Reading a nanobody interface on a DUF3892 protein

The starting design is a nanobody of 114 residues, and its target is a bacterial DUF3892 domain-containing protein, possibly just one domain of it. All structures here are models, so every effect on binding is a prediction rather than a measurement.

Target sequence: MADVQVTCINKRDRNSTHEGITHLGNPNSANGGWKWTRAQVIASIEAKDNTFYTMVNGNRGNIGVVDGPNGKYVRTYADGKWNDNLLALPECS

Starting nanobody: QVQLVESGGGLVQAEGSLRLSCLVSGDISGPYVMGWYRQAPGKQREFVARIYFGGSTDYADSVRGRFTISKDNSKKTLYLQMGSLQPEDTAVYYCRLIPPGTYWGQGTQVTVSS

Folding the sequences together gives this model.
């Protein structure tokens, strides 16, 4: 299982919450730049093939799957609590 | 879509070596897991080896120390170096890209004679 850093996201629009995140990526990954759809990231997490994380202001956030009323989406959590660190990431190109 | 093409199988005497290759076509940027599986006649397909995005590897106990998985990202190629081959290693070997989705190659036959 690889522990994969996410450094960028795309959203449906600039005001979207976590449910509006459409893509996650890392253009500067040492193992090659990448951008995946939300569905690809969720499938990888649920299959236990990768873990995904953010580093925002030196703080690690783990990326988890939330089963929401309008379908699954992703969000960061730390110390057993959800947070908004994914939304702090810049847009993927 | 992604296509996987295995090559390098064949007939080899026991204690011999083979190197399998899996050429991956299409755009596969991202943290895919890549691996080798095998299926002997009358048996279920079984895991052999896998390599993760960051380069760490896992092996089935039956092949640990004898087989080495590797990849060359510039050539989009996955390798399985098989050494000290035994008749029980006889199988069709498949490469796989997992997940999302299930991508398998068509397989390459490895036959190890005594």
């Amino acid at each position: 299982m690889a522990d994969v850093q996410v450094t960028c996201i795309n959203k449906r629009d600039r005001n979207s919450t976590h449910e509006g995140i459409t893509h996650l990526g890392n253009p500067n990954s040492a193992n090659g730049g990448w951008k995946w759809t939300r569905a690809q990231v969720i499938a990888s997490i649920e299959a236990k093939d990768n873990t995904f994380y953010t580093m925002v202001n030196g703080n690690r956030g783990n990326i988890g799957v939330v089963d929401g009323p309008n379908g699954k989406y992703v969000r960061t959590y730390a110390d057993g609590k959800w947070n908004d660190n994914l939304l702090a990431l810049p847009e993927c190109s | 879509q992604v296509q996987l093409v295995e090559s390098g199988g064949g007939l080899v005497q026991a204690e011999g070596s083979l190197r399998l290759s899996c050429l991956v076509s299409g755009d596969i940027s991202g943290p895919y897991v890549m691996g080798w599986y095998r299926q002997a006649p009358g048996k279920q397909r079984e895991f052999v080896a896998r390599i993760y995005f960051g380069g760490s590897t896992d092996y089935a106990d039956s092949v640990r120390g004898r087989f080495t998985i590797s990849k060359d990202n510039s050539k989009k190629t996955l390798y399985l170096q098989m050494g000290s081959l035994q008749p029980e290693d006889t199988a069709v070997y498949y490469c796989r890209l997992i997940p999302p989705g299930t991508y398998w190659g068509q397989g390459t036959q490895v036959t190890v004679s005594s």

Numbering runs sequentially along each chain, not by an antibody scheme. In CDR1, Pro31 lies against target Val4, Trp34, Trp36 and Phe52, all on strands, and its backbone hydrogen-bonds to target Asn50. Binder Ser29 (through a backbone hydrogen bond) and Tyr32 meet target Trp36, while Val33 touches target Asp49. In CDR2, Tyr52 rests on target Met1, and Phe53 on target Val4, Asn31 and Trp34. From CDR3, Pro100 reaches the target's helical Gln40.

Each candidate carries one or two replacements in the nanobody and is compared with the parent sequence, the best design so far.

Candidate 1. Tyr52Leu and Pro100Leu replace the residues touching target Met1 and Gln40, respectively. The pair ranks worse. Leu52 keeps the methionine contact, but Leu100 finds no steady partner, binder Pro99 takes over at Gln40, and binder Ser29 loses its hydrogen bond. The loops may have shifted, though neither replacement can be singled out.

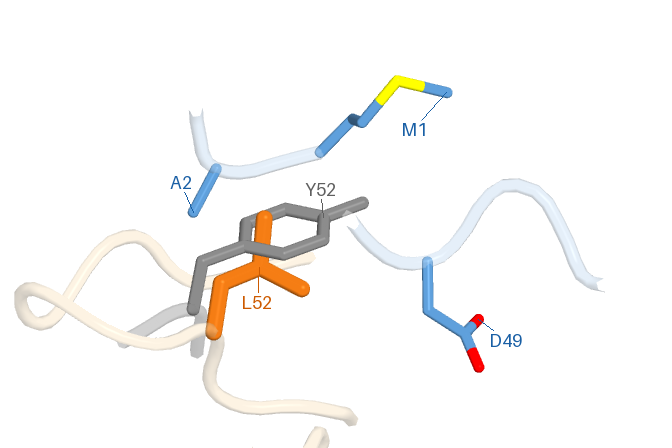
Tyr52Leu near target Met1, Ala2 and Asp49, with the old side chain gray, the new one orange and target residues blue. Only one of the repeated predictions is pictured each time, with dashes for its possible hydrogen bonds; the text goes by what most predictions agree on, which may be fewer bonds.

Candidate 2. Phe53Ser exchanges the CDR2 ring lying on target Val4, Asn31 and Trp34 for a small hydroxyl side chain. The predicted loss is large, and the nanobody cannot be placed reliably. Serine is probably too small and polar to cover this partly hydrophobic patch.

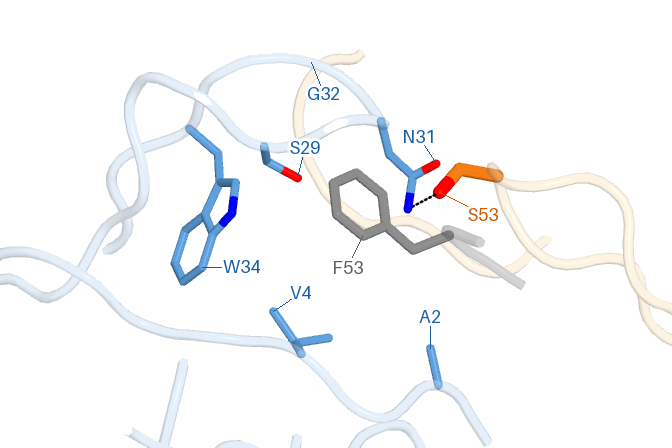
Phe53Ser with target Val4, Asn31 and Trp34.

Candidate 3. Gly54Asp adds a side chain where CDR2 only grazes target Ala2 and Asn31. This design is predicted to bind more tightly and becomes the parent sequence. Asp54 settles against Ala2, so the gain may come from added contact or a less flexible loop. No salt bridge appears to implicate its charge.

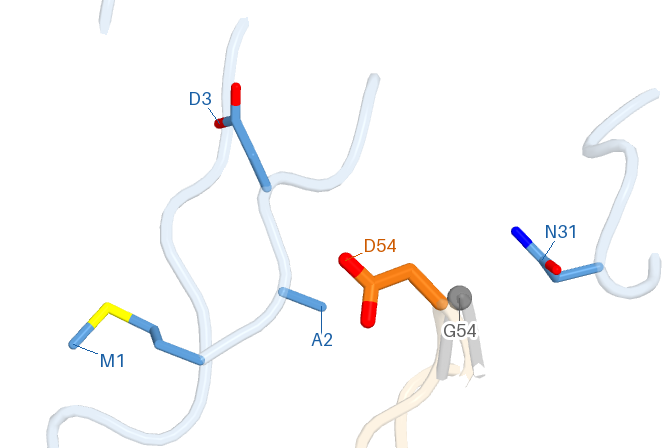
Gly54Asp beside target Met1, Ala2, Asp3 and Asn31.

Candidate 4. Pro31Asn puts a polar amide in CDR1, where proline meets target Val4, Trp34, Trp36 and Phe52. It ranks far worse, with no dependable binding arrangement. Proline offers aromatic rings a compact nonpolar surface and restrains its own backbone, and asparagine likely gives up both advantages.

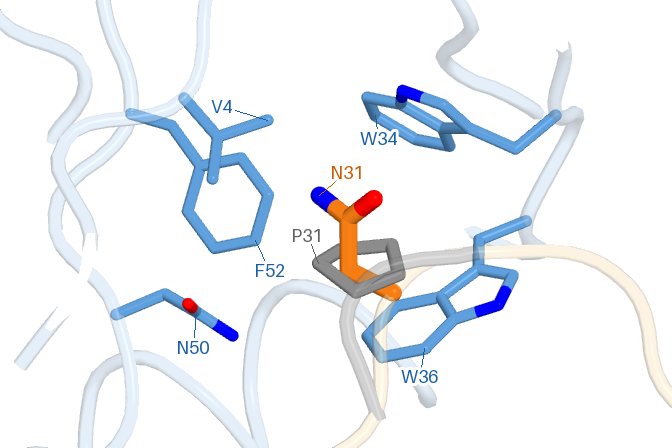
Pro31Asn, laid onto the parent's pose, among target Val4, Trp34, Trp36 and Phe52.

Candidate 5. Phe53Met replaces the ring on target Val4, Asn31 and Trp34, while Asp54Glu lengthens the acid against target Ala2. Predicted binding is much weaker, and the placement is uncertain. Flexible methionine may be a poor substitute for a flat ring, but glutamate could also contribute.

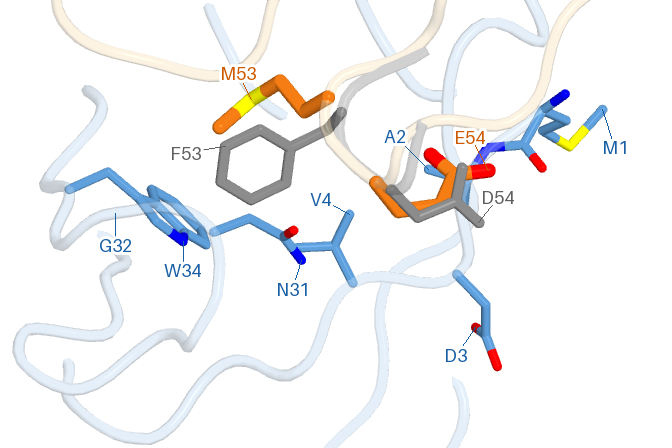
Phe53Met and Asp54Glu, overlaid on the parent's pose, near target Ala2, Val4, Asn31 and Trp34.

Candidate 6. Phe53Tyr adds a hydroxyl to the same ring, beside target Val4, Asn31 and Trp34. The ranking hardly moves, and the parent sequence stays. Tyrosine keeps the Val4 and Asn31 contacts and hydrogen-bonds to target Ser29, while binder Pro31 gains packing against target Asn50. The ring's Trp34 contact disappears, perhaps cancelling these additions.

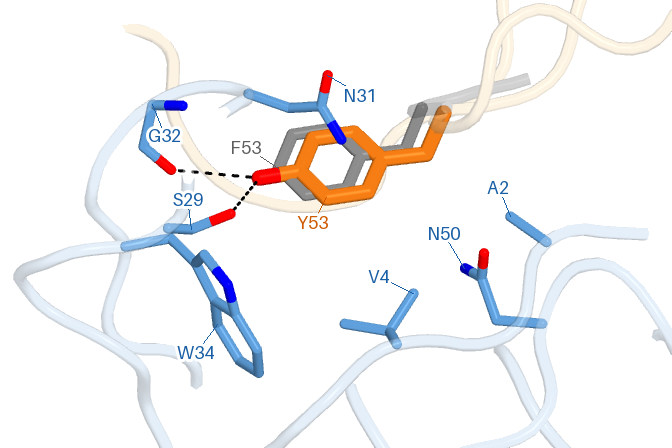
Phe53Tyr with target Val4, Ser29, Asn31 and Trp34.

Candidate 7. Tyr32Phe removes the hydroxyl from the CDR1 ring that leans on target Trp36. Predicted binding is about the same. Phenylalanine keeps that contact, suggesting that the hydroxyl contributes little.

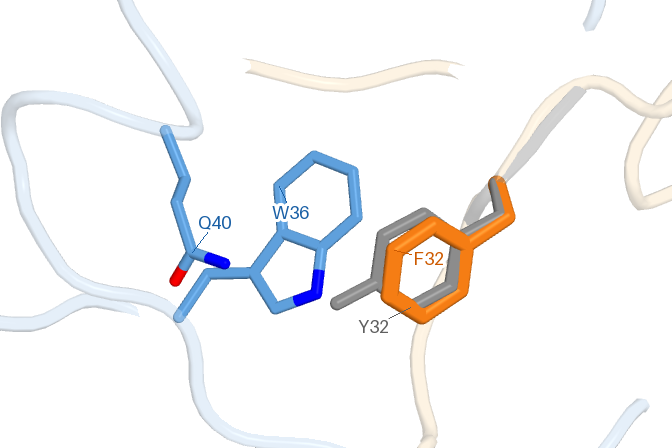
Tyr32Phe next to target Trp36 and Gln40.

Candidate 8. Pro31Met places a long nonpolar chain where proline sits among target Val4, Trp34, Trp36 and Phe52. A large predicted loss follows, without a trustworthy model of the complex. Hydrophobicity alone seems insufficient, which points toward proline's shape or backbone restraint.

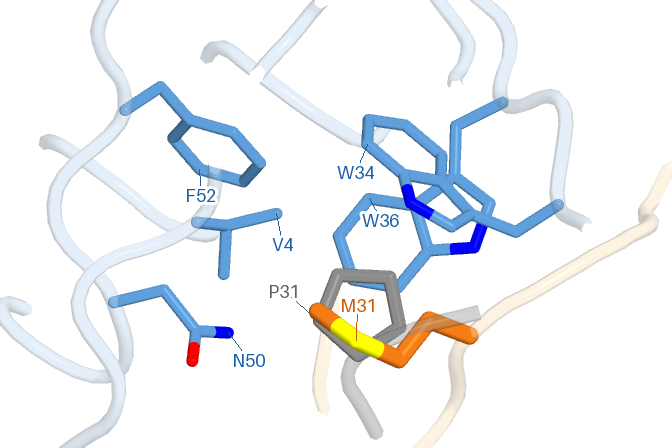
Pro31Met among target Val4, Trp34, Trp36 and Phe52.

Candidate 9. Pro31His brings a polar aromatic ring to proline's site at the target tryptophans, and Asp54Glu extends the side chain touching target Ala2. Together they rank far worse, leaving the binding position unresolved. The loss resembles those from replacing Pro31 alone, although glutamate's share is unknown.

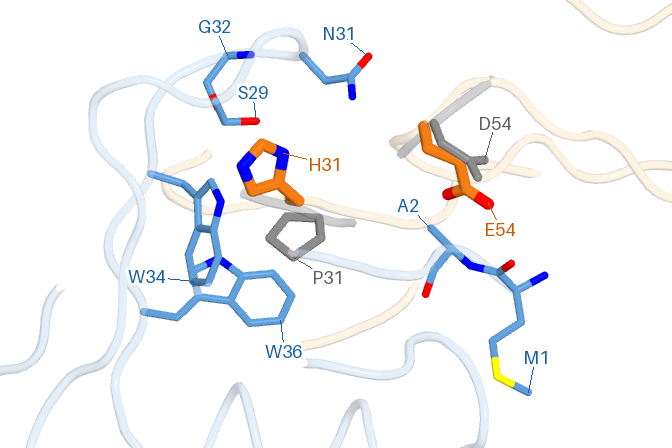
Pro31His and Asp54Glu, superimposed on the parent's pose, near target Ala2, Trp34 and Trp36.

Candidate 10. Pro31Thr offers a short, branched side chain to the proline's partners, target Val4, Trp34, Trp36 and Phe52. The design is predicted to bind much more weakly and has no convincing placement. Threonine is close to proline in size, so the ring itself probably matters.

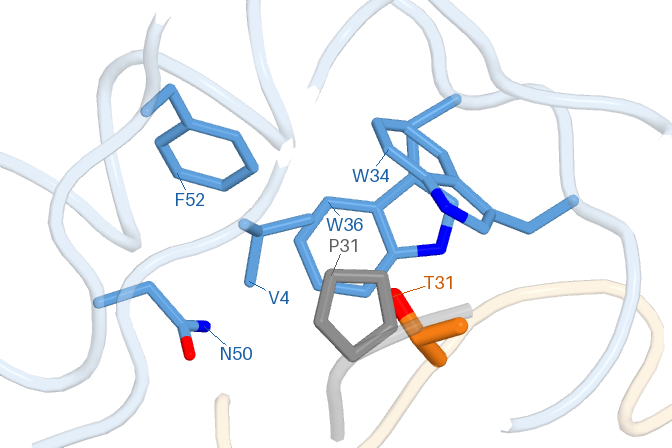
Pro31Thr, set onto the parent's pose, with target Val4, Trp34, Trp36 and Phe52.

Candidate 11. Tyr52His puts a smaller ring at the CDR2 position touching target Met1. It ranks level with the parent sequence. Histidine still meets the methionine, so this contact with the target's chain end apparently does not require tyrosine.

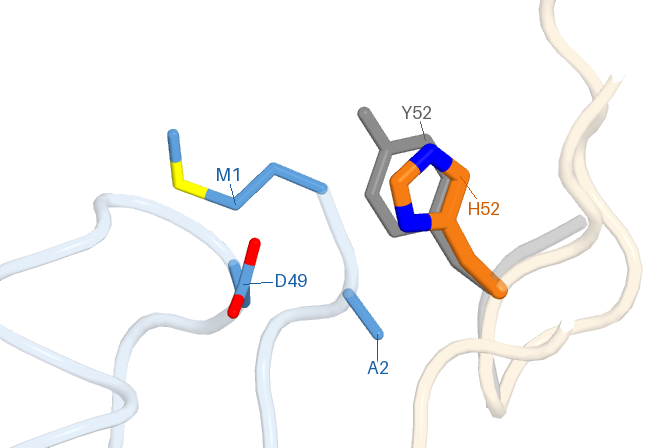
Tyr52His near target Met1, Ala2 and Asp49.

Candidate 12. Pro31Ala trims the residue in the target's aromatic cluster, and Ile98Ala trims a CDR3 residue that just brushes target Asp49. The result is a large predicted loss and an uncertain complex. Removing the proline ring could account for it, but Ile98 might also support its own loop.

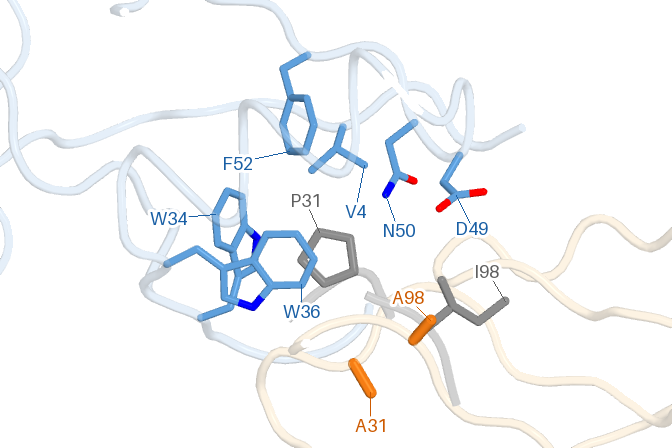
Pro31Ala and Ile98Ala, laid onto the parent's pose, with target Trp34, Trp36, Asp49 and Phe52.

Candidate 13. Phe53Gln swaps the ring covering target Val4, Asn31 and Trp34 for a flexible amide. It ranks far worse, and no reliable arrangement emerges. Glutamine has more reach than serine yet also fares poorly, suggesting that the patch prefers an aromatic face.

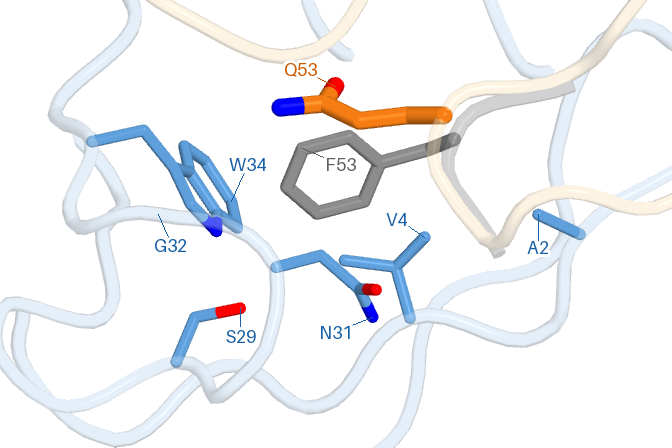
Phe53Gln, overlaid on the parent's pose, beside target Val4, Asn31 and Trp34.

Candidate 14. Pro100Gln changes the CDR3 residue resting on target Gln40. There is no clear predicted gain or loss. The new glutamine only skims Gln40, while binder Pro99 picks up target Trp36, so the loop may be trading one contact for another.

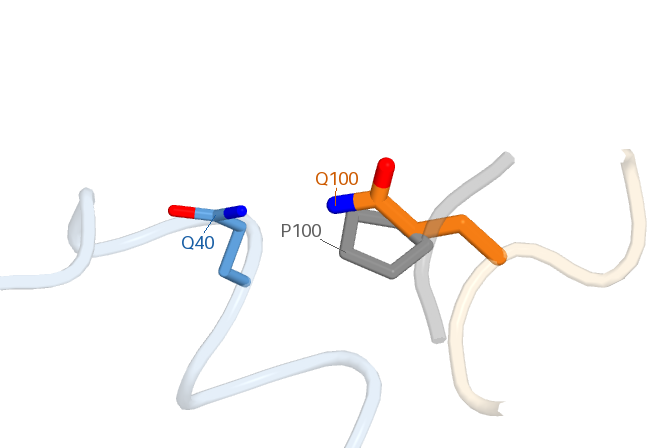
Pro100Gln beside target Gln40.

Candidate 15. Pro31Val puts a compact hydrocarbon at proline's site against the target tryptophans, and Tyr52Leu replaces the ring on target Met1. Binding is predicted to be much weaker, with the nanobody's position in doubt. Leu52 was compatible with a defined complex in candidate 1, making valine the likelier cause, though it is not tested alone.

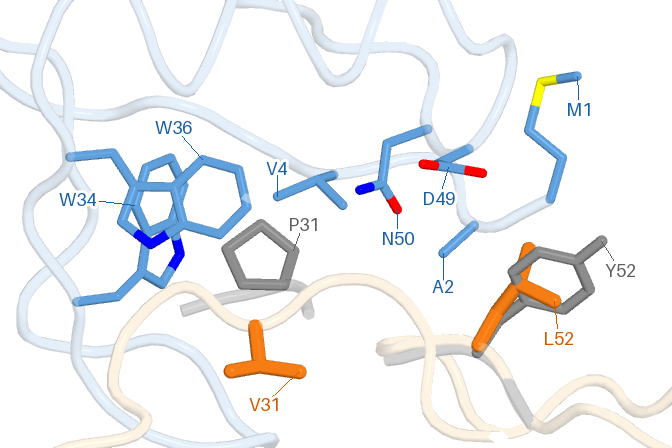
Pro31Val and Tyr52Leu, superimposed on the parent's pose, near target Met1, Val4, Trp34 and Trp36.

Candidate 16. Pro31Glu introduces an acid where proline contacts target Val4, Trp34, Trp36 and Phe52. The ranking falls steeply, and the model gives no credible placement. Burying a charge here would be costly, but neutral replacements also rank far worse, so losing proline is the likely common cause.

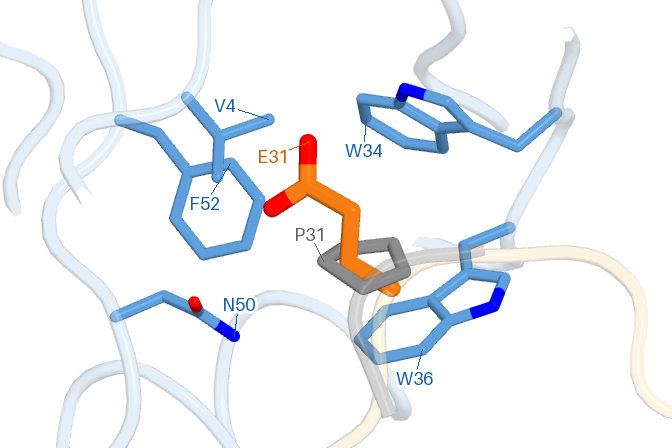
Pro31Glu, set onto the parent's pose, among target Val4, Trp34, Trp36 and Phe52.

Candidate 17. Phe53Tyr alters the ring on target Val4, Asn31 and Trp34, while Pro99Asp replaces a CDR3 residue in slight contact with target Asp49. The pair brings a predicted gain, and both are carried into the new parent sequence. Tyr53 keeps Val4 and Asn31 and hydrogen-bonds to target Ser29 and the backbone of target Gly32. Asp99 forms a backbone hydrogen bond with target Gln40, and Pro100 reaches target Ser44, although binder Tyr32 leaves target Trp36. Since tyrosine alone made little difference, the gain probably depends on Asp99, either by itself or with Tyr53, perhaps by letting CDR3 settle against the helix.

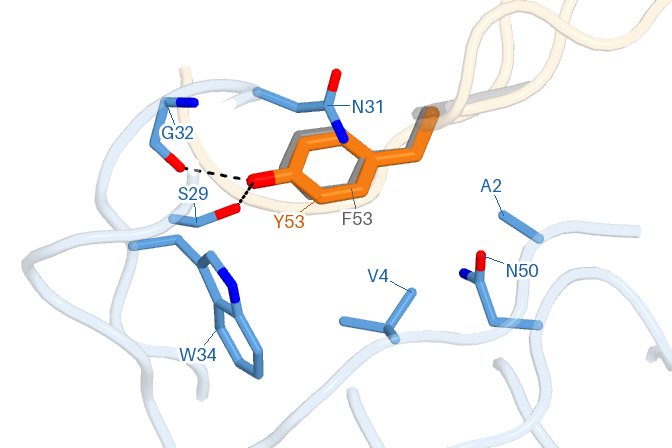
Phe53Tyr with target Val4, Ser29, Asn31 and Gly32.

Candidate 18. Ser56Val changes a CDR2 residue that grazes target Met1, and Asp99Leu replaces the residue whose backbone bonds to target Gln40. This candidate ranks worse. Val56 has no lasting target contact, and Leu99 lies against target Trp36 without the Gln40 bond. The nonpolar contact may not repay the lost bond, but the two replacements cannot be separated.

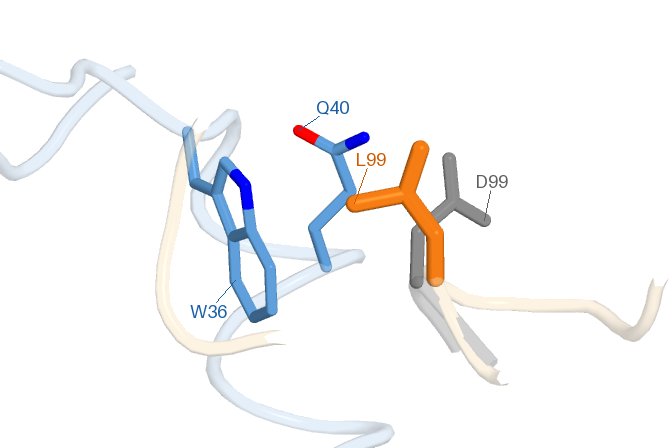
Asp99Leu near target Trp36 and Gln40.

The best design overall is candidate 17, carrying Phe53Tyr, Gly54Asp and Pro99Asp. It ranks better than the start, and its interface is modeled with moderate confidence.

Final nanobody: QVQLVESGGGLVQAEGSLRLSCLVSGDISGPYVMGWYRQAPGKQREFVARIYYDGSTDYADSVRGRFTISKDNSKKTLYLQMGSLQPEDTAVYYCRLIDPGTYWGQGTQVTVSS

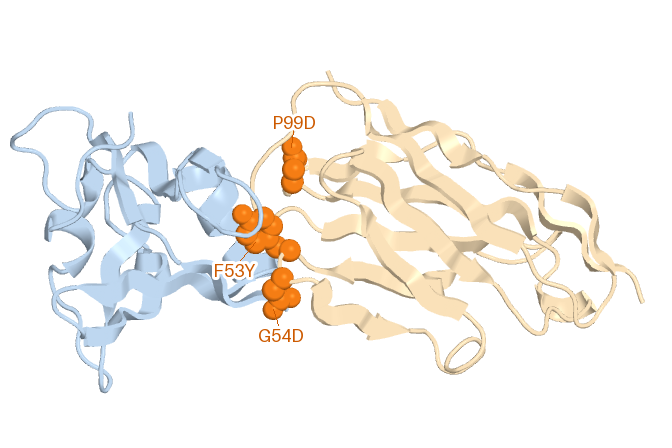
The final complex, with the target pale blue, the binder pale orange and side chains that differ from the start as orange spheres.

What does this target want from a binder? The predictions favor, above all, proline at binder position 31 against target Val4, Trp34, Trp36 and Phe52, and an aromatic ring at position 53 over target Val4 and Asn31. Around these anchors they favor aspartate over glycine at 54, next to target Ala2, and Asp99 paired with Tyr53, with Pro100 lying along the target helix at Gln40, Ala43 and Ser44. Positions 32, 52 and 100 appear more forgiving, accepting phenylalanine, histidine and glutamine, respectively, in the parent tested. The predictions argue against replacing Pro31 or putting a nonaromatic residue at 53, and, more tentatively because these came in pairs, against leucine at 99 or 100.